# Shaping a minibinder against a Bifidobacterium DUF3310 protein

The starting design is a minibinder of 63 residues in three helices, and its target is a DUF3310 domain-containing protein from Bifidobacterium, possibly just one domain of it.

Target: MNKHWVNDPINSPDHYTRSHPGMECIDLTVDTSFCMGNAIKYLWRYHSKGRPVEDLEKARWYLCRCIERGERIAWTRQQRDMLSRLIGQAETVVDCPEYRVWRGIALGDLDSALYDLDQLIEQEENQ

Starting design: MTREEFEKEMRKIWEEAGVYNEEILDDAVDLIYEFWFLNPDYTMEDALKRFKQAIEVAKEEQS

Predicted complex (target, then binder):
């Protein structure tokens, strides 16, 4: 459990698909706006592309666009269930704010999500 | 249709709309191609609707 989460792409070839087993990013993003869809996509996969800070910065850029455009999100029950699972999975990582980013998105509190995303980016920059 | 062929078609529409942001175009093509290619119910009409949203975001950035 423990050491398999260090960024080791050789030992985790399906890392992006295994980061959130049993869920597909497209099932969250198919009905979102363009900006929210890209924010989620980059947040979903930042562990698996070898450039986590770059991916999180892209997520941040699109999240800011959602805020500026005044976007309001109405999640379906299926999407809420997926977001709850993402929050629960992310909560297992000690001292990591990722779960709060997903929670902000789930609640439609995008200002809180942005604050926590900035904390996540800072944490990734110090690793 | 290949990803490259899809991008070429989307770029024609992009240029006709007078937008020039390459990063937003790449993000749009990647996002829409994944939906279209992986979801048999996703239509070209769905793709173009989403692509028009990308154009509006790009126009806002360059205004």
């Amino acid at each position: 459990m423990n050491k398999h989460w260090v960024n080791d792409p050789i030992n985790s070839p399906d890392h992006y698909t295994r980061s959130h087993p049993g869920m597909e990013c497209i099932d969250l993003t198919v009905d979102t706006s363009f900006c929210m869809g890209n924010a989620i996509k980059y947040l979903w996969r930042y562990h698996s592309k070898g450039r986590p800070v770059e991916d999180l910065e892209k997520a941040r850029w699109y999240l800011c666009r959602c805020i500026e455009r005044g976007e309001r999100i109405a999640w379906t029950r299926q999407q809420r269930d997926m977001l709850s699972r993402l929050i629960g999975q992310a909560e297992t990582v000690v001292d990591c704010p990722e779960y709060r980013v997903w929670r902000g998105i789930a609640l439609g509190d995008l200002d809180s999500a942005l604050y926590d995303l900035d904390q996540l980016i800072e944490q990734e920059e110090n690793q | 249709m290949t990803r490259e062929e899809f991008e070429k078609e989307m770029r024609k529409i992009w240029e006709e709309a007078g937008v020039y942001n390459e990063e937003i175009l790449d993000d749009a093509v990647d996002l829409i191609y994944e939906f279209w290619f992986l979801n048999p119910d996703y239509t070209m009409e769905d793709a173009l609707k989403r692509f028009k949203q990308a154009i509006e975001v790009a126009k806002e950035e360059q205004s």

The structures and changes in binding described here all come from computation, not experiment.

The binder meets the target with helices 2 and 3. Its I24, A28, L31, R50 and A54 surround target F34, while its I24, V57 and E61 touch target W61. Binder F35 rests on target I26, T29 and V30. Among the polar contacts, binder D27 hydrogen-bonds to target Y42 and Y62 and forms a salt bridge with K58. Binder R50 and Q53 bond to the target's backbone, and binder E60 and E61 pair with target R69 and R65.

Mutations always refer to the binder. Each mutant is built on, and compared with, the best design so far, called the working design.

## 1. I24N/L31W/A54T

What happens when three neighbours of target F34 change at once? I24N/L31W/A54T is predicted to impair binding severely, and no reliable pose emerges. Originally all three binder residues touch that ring, with I24 also reaching target W61. Added polarity and a bulky tryptophan may spoil a close hydrophobic fit, though their effects cannot be separated.

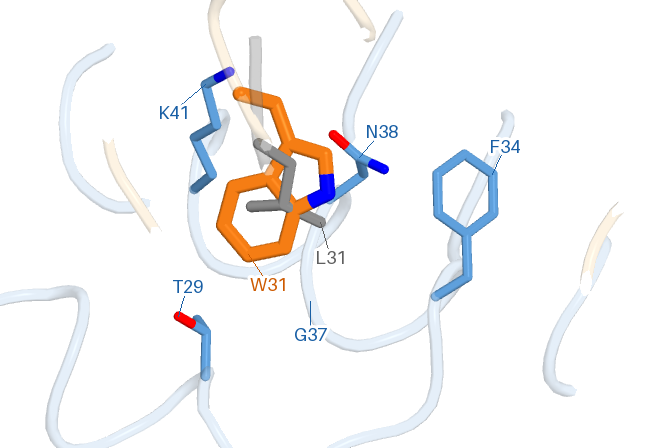
L31W overlaid on the earlier pose near target F34, G37 and N38, with the old side chain gray, the new one orange and target residues blue. Each close-up shows one of several predicted models, with close polar atoms joined by dashes; some don't hold up in repeat predictions, and the text doesn't count them.

## 2. N21S

Does a smaller polar residue matter in the loop before helix 2? N21S is predicted to be harmless, with no real gain. Neither asparagine nor serine keeps a steady contact with the target, and the starting design stays.

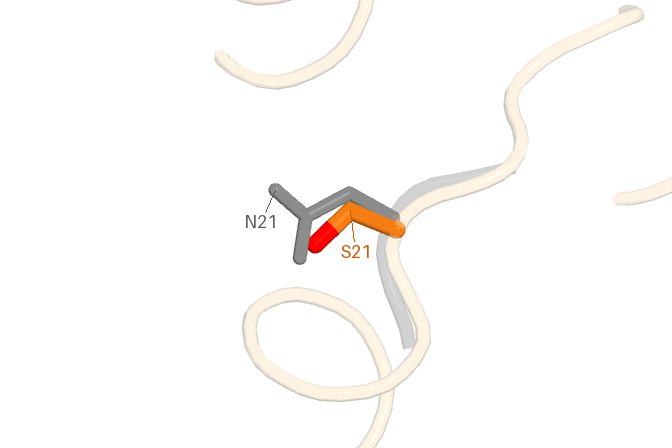
N21S, with no target residue near enough to draw.

## 3. F35L

What if the ring at binder position 35 becomes a branched chain? F35L is predicted to improve binding. Leucine keeps the contacts with target I26 and V30 but leaves T29. Along helix 2, binder E34 now meets target Y16, and binder L38 meets target I26. The smaller hydrophobe may let the helix settle more snugly. This mutant becomes the working design.

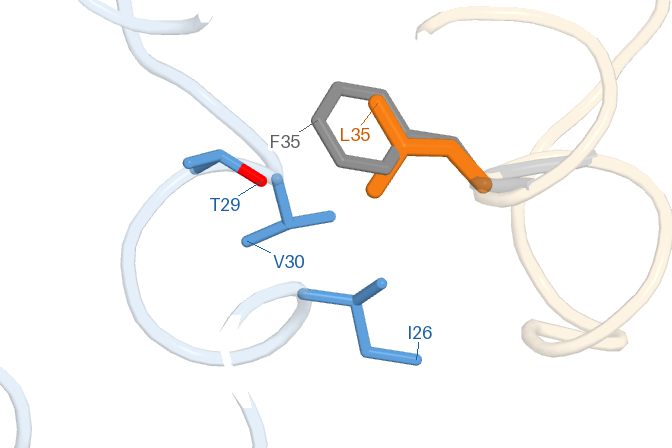
F35L beside target I26, T29 and V30, with the old binder overlaid on the new pose.

## 4. R3Y

How does an aromatic residue fare early in helix 1? R3Y leaves predicted binding about level and is not kept. Arginine lies against target W5, whereas tyrosine finds no lasting partner, so that contact seems dispensable.

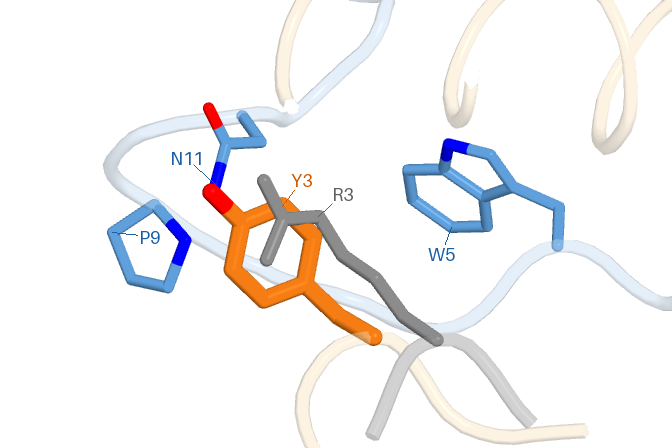
R3Y with target W5, P9 and N11.

## 5. L31S/V57W

Can one hydrophobic residue shrink while another grows? With L31S/V57W, the modelled interaction gets much weaker. Serine gives up leucine's contact with target G37 and only grazes N38 and K41. Tryptophan keeps valine's partners, target C35 and W61, and adds F34, R65 and R69. But the binder shifts: its L38 leaves target I26, and its R50 loses target F34 and the backbone of V30. Either mutation could be responsible.

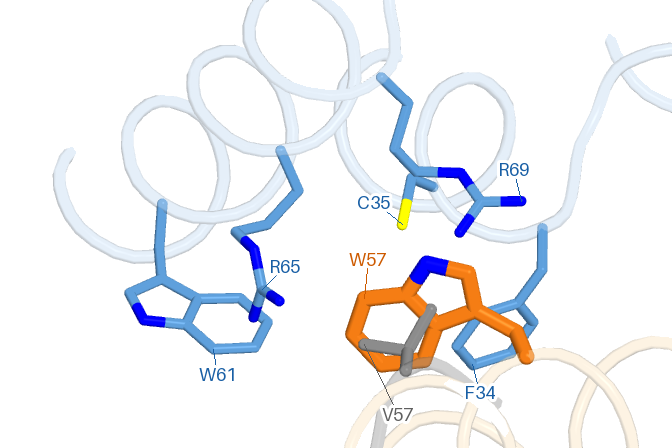
V57W among target F34, C35, W61, R65 and R69.

## 6. V57L

What about a modest enlargement at the same helix 3 site? V57L is predicted to be harmless but no help. Leucine adds target F34 and R65 to valine's contacts, and binder L31 regains target F34, while binder E56 loses its salt bridge to target R69. There seems to be room for another carbon but little reward. Valine stays.

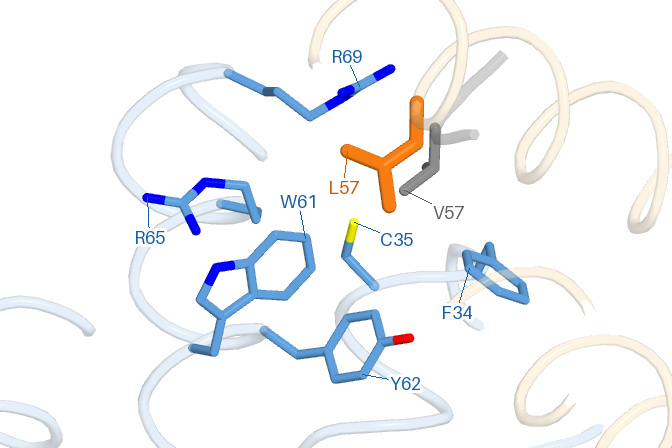
V57L among target F34, C35, W61, R65 and R69.

## 7. R3L/E23Q/R50V

What follows from removing three charges? R3L/E23Q/R50V is a far poorer predicted binder. Binder position 3 lets go of target W5, and glutamine 23 merely brushes target Y42 and K58, where glutamate had no steady partner. Binder R50 had bonded to the backbone of target T29, V30 and T32 and lain against F34; valine hardly reaches the ring. The pose moves, bringing binder E7, M10 and R11 onto target W5. Shortening residue 50 is the likeliest cause, though it is not isolated here.

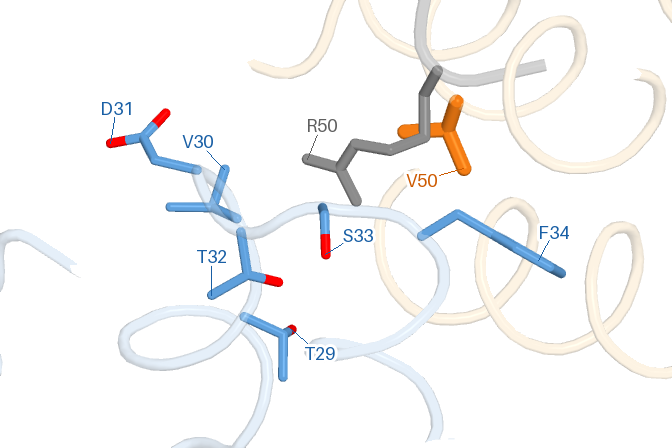
R50V beside the target stretch from T29 to F34.

## 8. E56A

How much does the salt bridge from binder E56 to target R69 contribute? E56A makes no appreciable difference to predicted binding. Alanine scarcely touches the arginine, and binder Q53 gains contact with target F34. This charge pair appears optional, but the working design is unchanged.

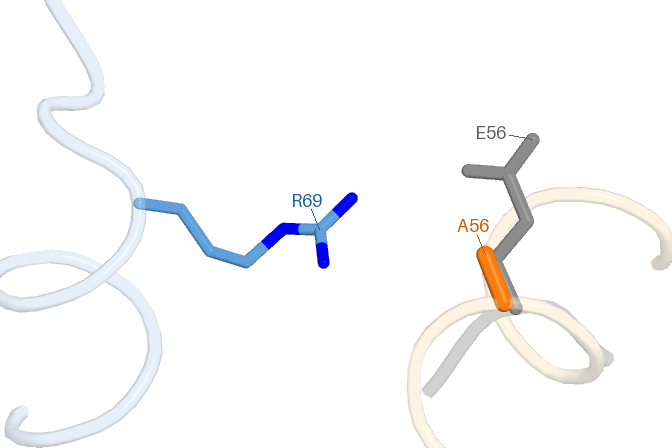
E56A opposite target R69.

## 9. R3M/D27L

Can hydrophobic residues stand in for two charged ones? R3M/D27L is predicted to be very harmful, and the model cannot place the binder with confidence. Binder R3 touches target W5, a contact already lost once without cost. Suspicion therefore falls on position 27, where leucine can neither hydrogen-bond to target Y42 and Y62 nor balance the charge of K58.

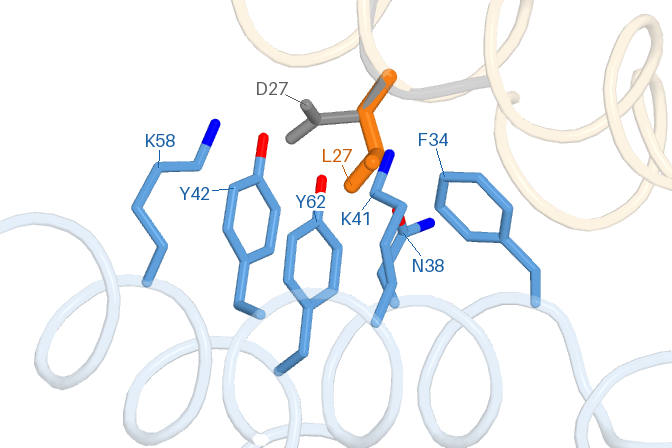
D27L overlaid on the earlier pose near target Y42, K58 and Y62.

## 10. V19A/L31I

What comes of trimming a loop residue and moving a branch in helix 2? V19A/L31I is superior by the score and becomes the working design. Binder position 19 has no steady target contact before or after. Isoleucine 31 retains leucine's contact with target G37 and adds N38. Its shape may suit the shallow surface over a glycine, although an indirect benefit from V19A remains possible.

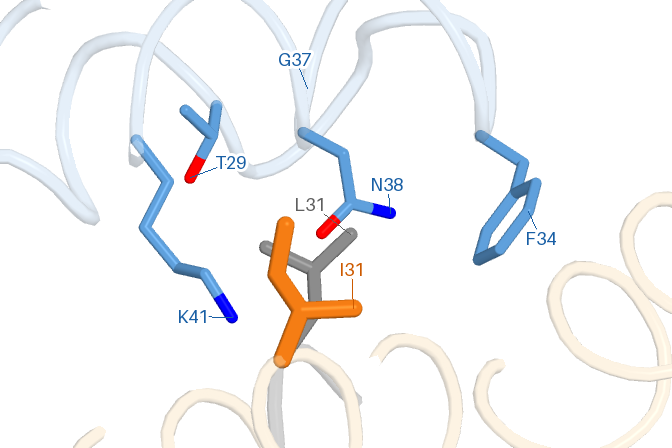
L31I beside target F34, G37 and N38.

## 11. F37D

What does an acid do at a helix 2 position with no steady target contact? F37D is predicted to impair binding greatly, leaving no trustworthy pose. The contacts do not explain this. Phenylalanine may support the binder's own structure, and aspartate is both charged and a poor helix former.

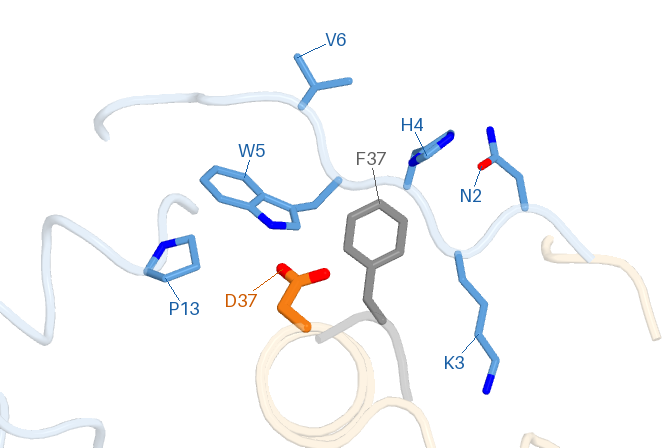
F37D overlaid on the earlier pose near target K3, W5 and P13.

## 12. R50G

What if binder position 50 has no side chain? R50G makes the modelled interaction far weaker. The bonds to the backbone of target T29, V30 and T32 vanish, and little contact with F34 remains. Binder E34 also leaves target I26, and binder Y42 leaves target V30. Glycine probably uncovers part of the interface and may loosen helix 3.

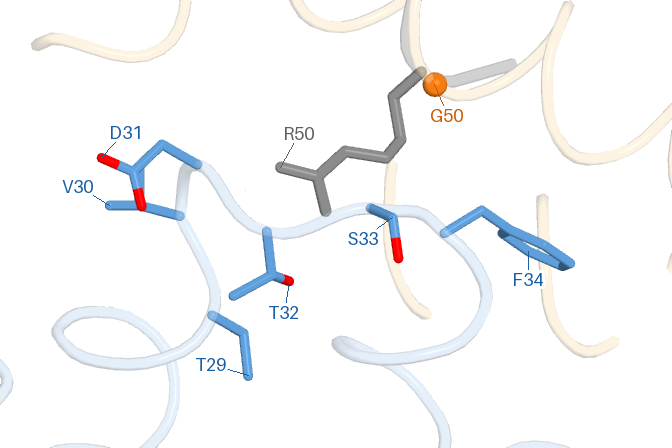
R50G beside the target stretch from T29 to F34.

## 13. Q53V

Can hydrophobic contact replace a hydrogen bond in helix 3? Q53V is markedly inferior by the score. Valine touches target F34 but cannot bond to its backbone as glutamine does. Binder V57 loses target C35, binder Y42 loses target V30, and binder R50 loses its bond to target T29. A new salt bridge from binder E23 to target K58 does not compensate. Glutamine's bond may hold the helix in position.

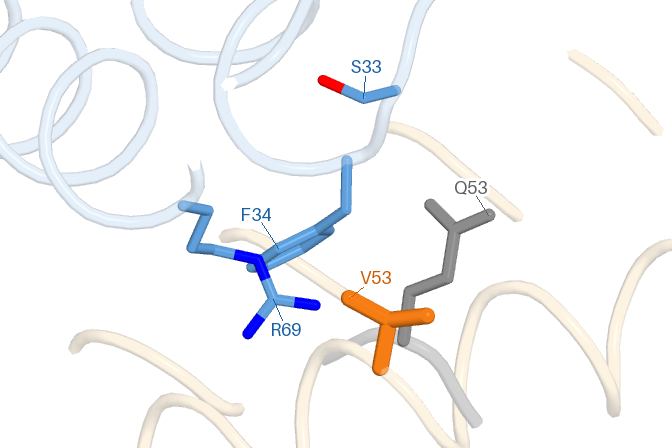
Q53V near target S33, F34 and R69.

## 14. N39S/R50M/E61D

How does methionine do at position 50, alongside two shortened polar residues? N39S/R50M/E61D is a better predicted binder and becomes the working design. Methionine forfeits arginine's hydrogen bonds but stays against target F34. In the loop, asparagine 39 only skimmed target V30, whereas serine makes a backbone hydrogen bond to target K3. Aspartate 61 touches target W61 as glutamate did. Binder L35, W36 and Q53 also gain target T29, K3 and S33, respectively.

No single mutation can take the credit. Still, beside the valine and glycine mutants, this suggests that position 50 needs the length to cover target F34 more than it needs a charge.

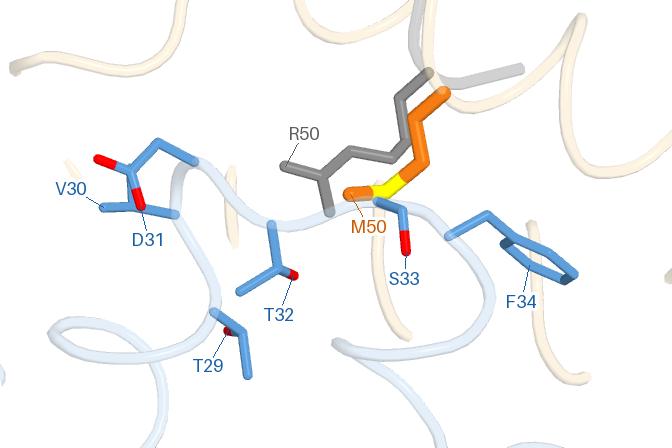
R50M beside the target stretch from T29 to F34.

## 15. D30P

What does proline do within helix 2? D30P is predicted to be severely harmful, with no dependable pose. Aspartate has only a glancing contact with target K41, so the likely cause is structural. Proline lacks a backbone amide hydrogen and can kink the helix that carries binder D27, I31 and L35.

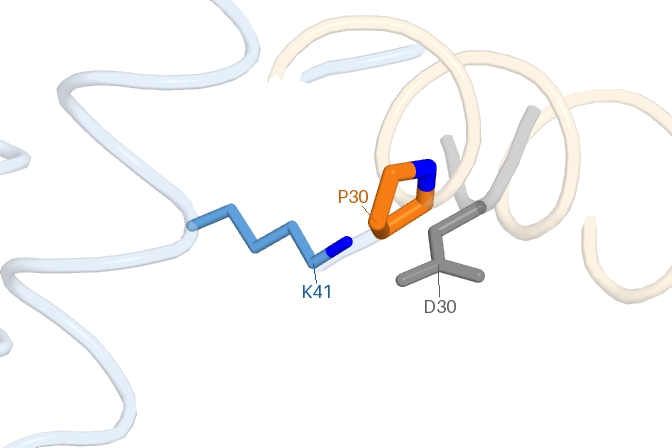
D30P overlaid on the earlier pose near target K41.

## 16. I31V/Q53Y

How does a smaller residue 31 combine with an aromatic residue 53? I31V/Q53Y is predicted to bind much more poorly. Isoleucine covers target F34, G37 and N38, but valine only skirts N38 and K41. Tyrosine touches target S33, F34, C35 and R69 and hydrogen-bonds to R69 and E71, yet drops glutamine's bond to the F34 backbone. Binder D27 gains a salt bridge to target K41, while binder L35, Y42 and V57 lose target T29, V30 and R69, respectively. Either mutation may be at fault, but the missing backbone bond echoes Q53V.

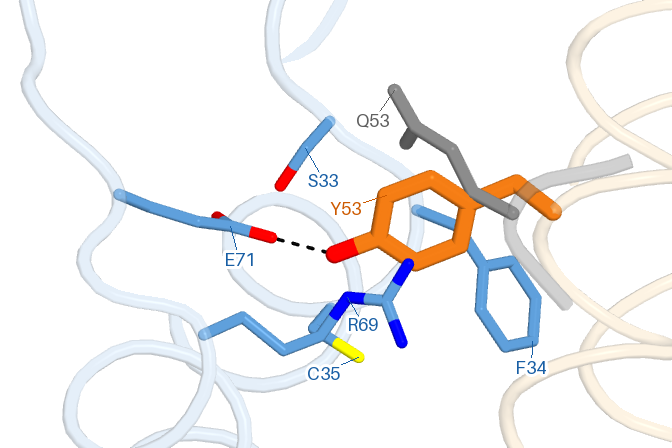
Q53Y among target S33, F34, C35, R69 and E71.

## 17. D27E

What if binder position 27 keeps its charge and grows by one carbon? D27E is predicted to impair binding sharply, and the pose becomes uncertain. Aspartate engages target Y42, Y62 and K58 together. Glutamate offers the same carboxylate on a longer arm, so the site appears to demand precise reach.

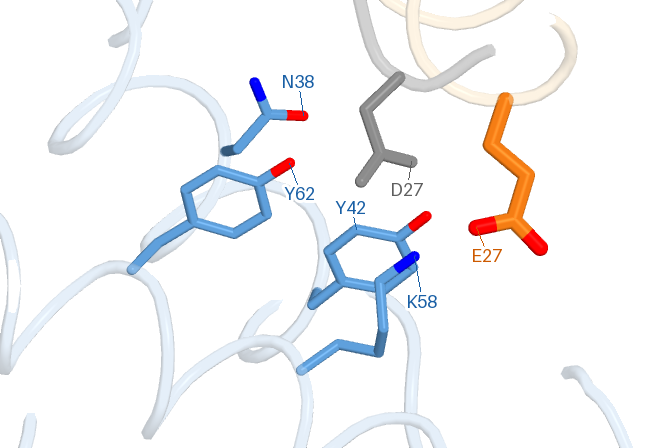
D27E overlaid on the earlier pose near target Y42, K58 and Y62.

## 18. D27Q/A28W

How do an amide and a large ring fare side by side in helix 2? D27Q/A28W is far inferior by the score and yields no convincing pose. Glutamine is longer than aspartate and has no charge to pair with target K58. Tryptophan may crowd target F34, against which alanine fits. Either could account for the result.

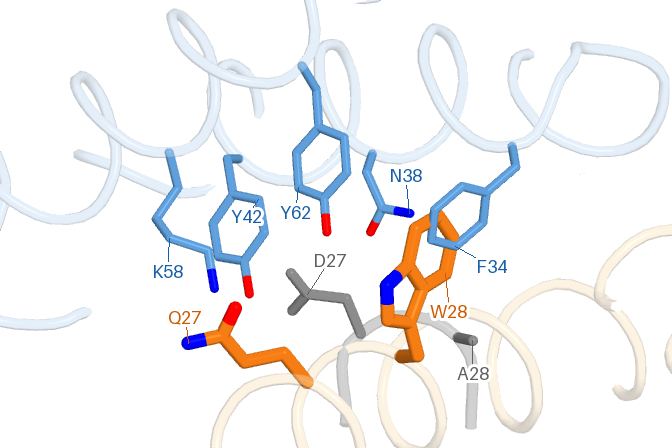
D27Q/A28W overlaid on the earlier pose near target F34, Y42, K58 and Y62.

## What this target wants from a binder

The best design overall is mutant 14, which carries V19A/L31I/F35L/N39S/R50M/E61D. It is a far better predicted binder than the start, and its interface is modelled with confidence.

Final design: MTREEFEKEMRKIWEEAGAYNEEILDDAVDIIYELWFLSPDYTMEDALKMFKQAIEVAKEDQS

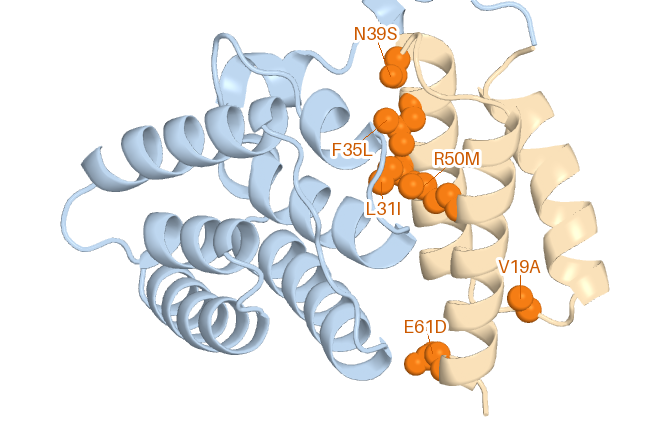
The final complex, with the target pale blue, the binder pale orange and the side chains that differ from the start as orange spheres.

The predictions favor a fitted hydrophobic cover for target F34, supplied by binder I24, A28, I31, M50 and A54. Isoleucine at 31 also reaches target G37 and N38, and position 50 seems to need a long side chain. Leucine is preferred to phenylalanine at binder position 35, against target I26, T29 and V30. Valine or leucine serves at 57, against target C35 and W61.

Two polar binder residues appear central: aspartate 27, for target Y42, Y62 and K58, and glutamine 53, for the backbone of target F34. Binder F37 is also worth keeping, and in the final model it touches target M1 and W5, near the backbone bonds from binder S39 and Y42 to target K3. Binder positions 3, 21 and 56 tolerate the single changes tried.

The predictions argue against replacing binder D27 or Q53, shortening residue 50 to valine or glycine, and placing proline at 30 or aspartate at 37. Tryptophan at 28, 31 or 57 is suspect, though it appears only alongside other mutations. Extra contacts from a larger side chain offer no assurance of better predicted binding when the surrounding fit is disturbed.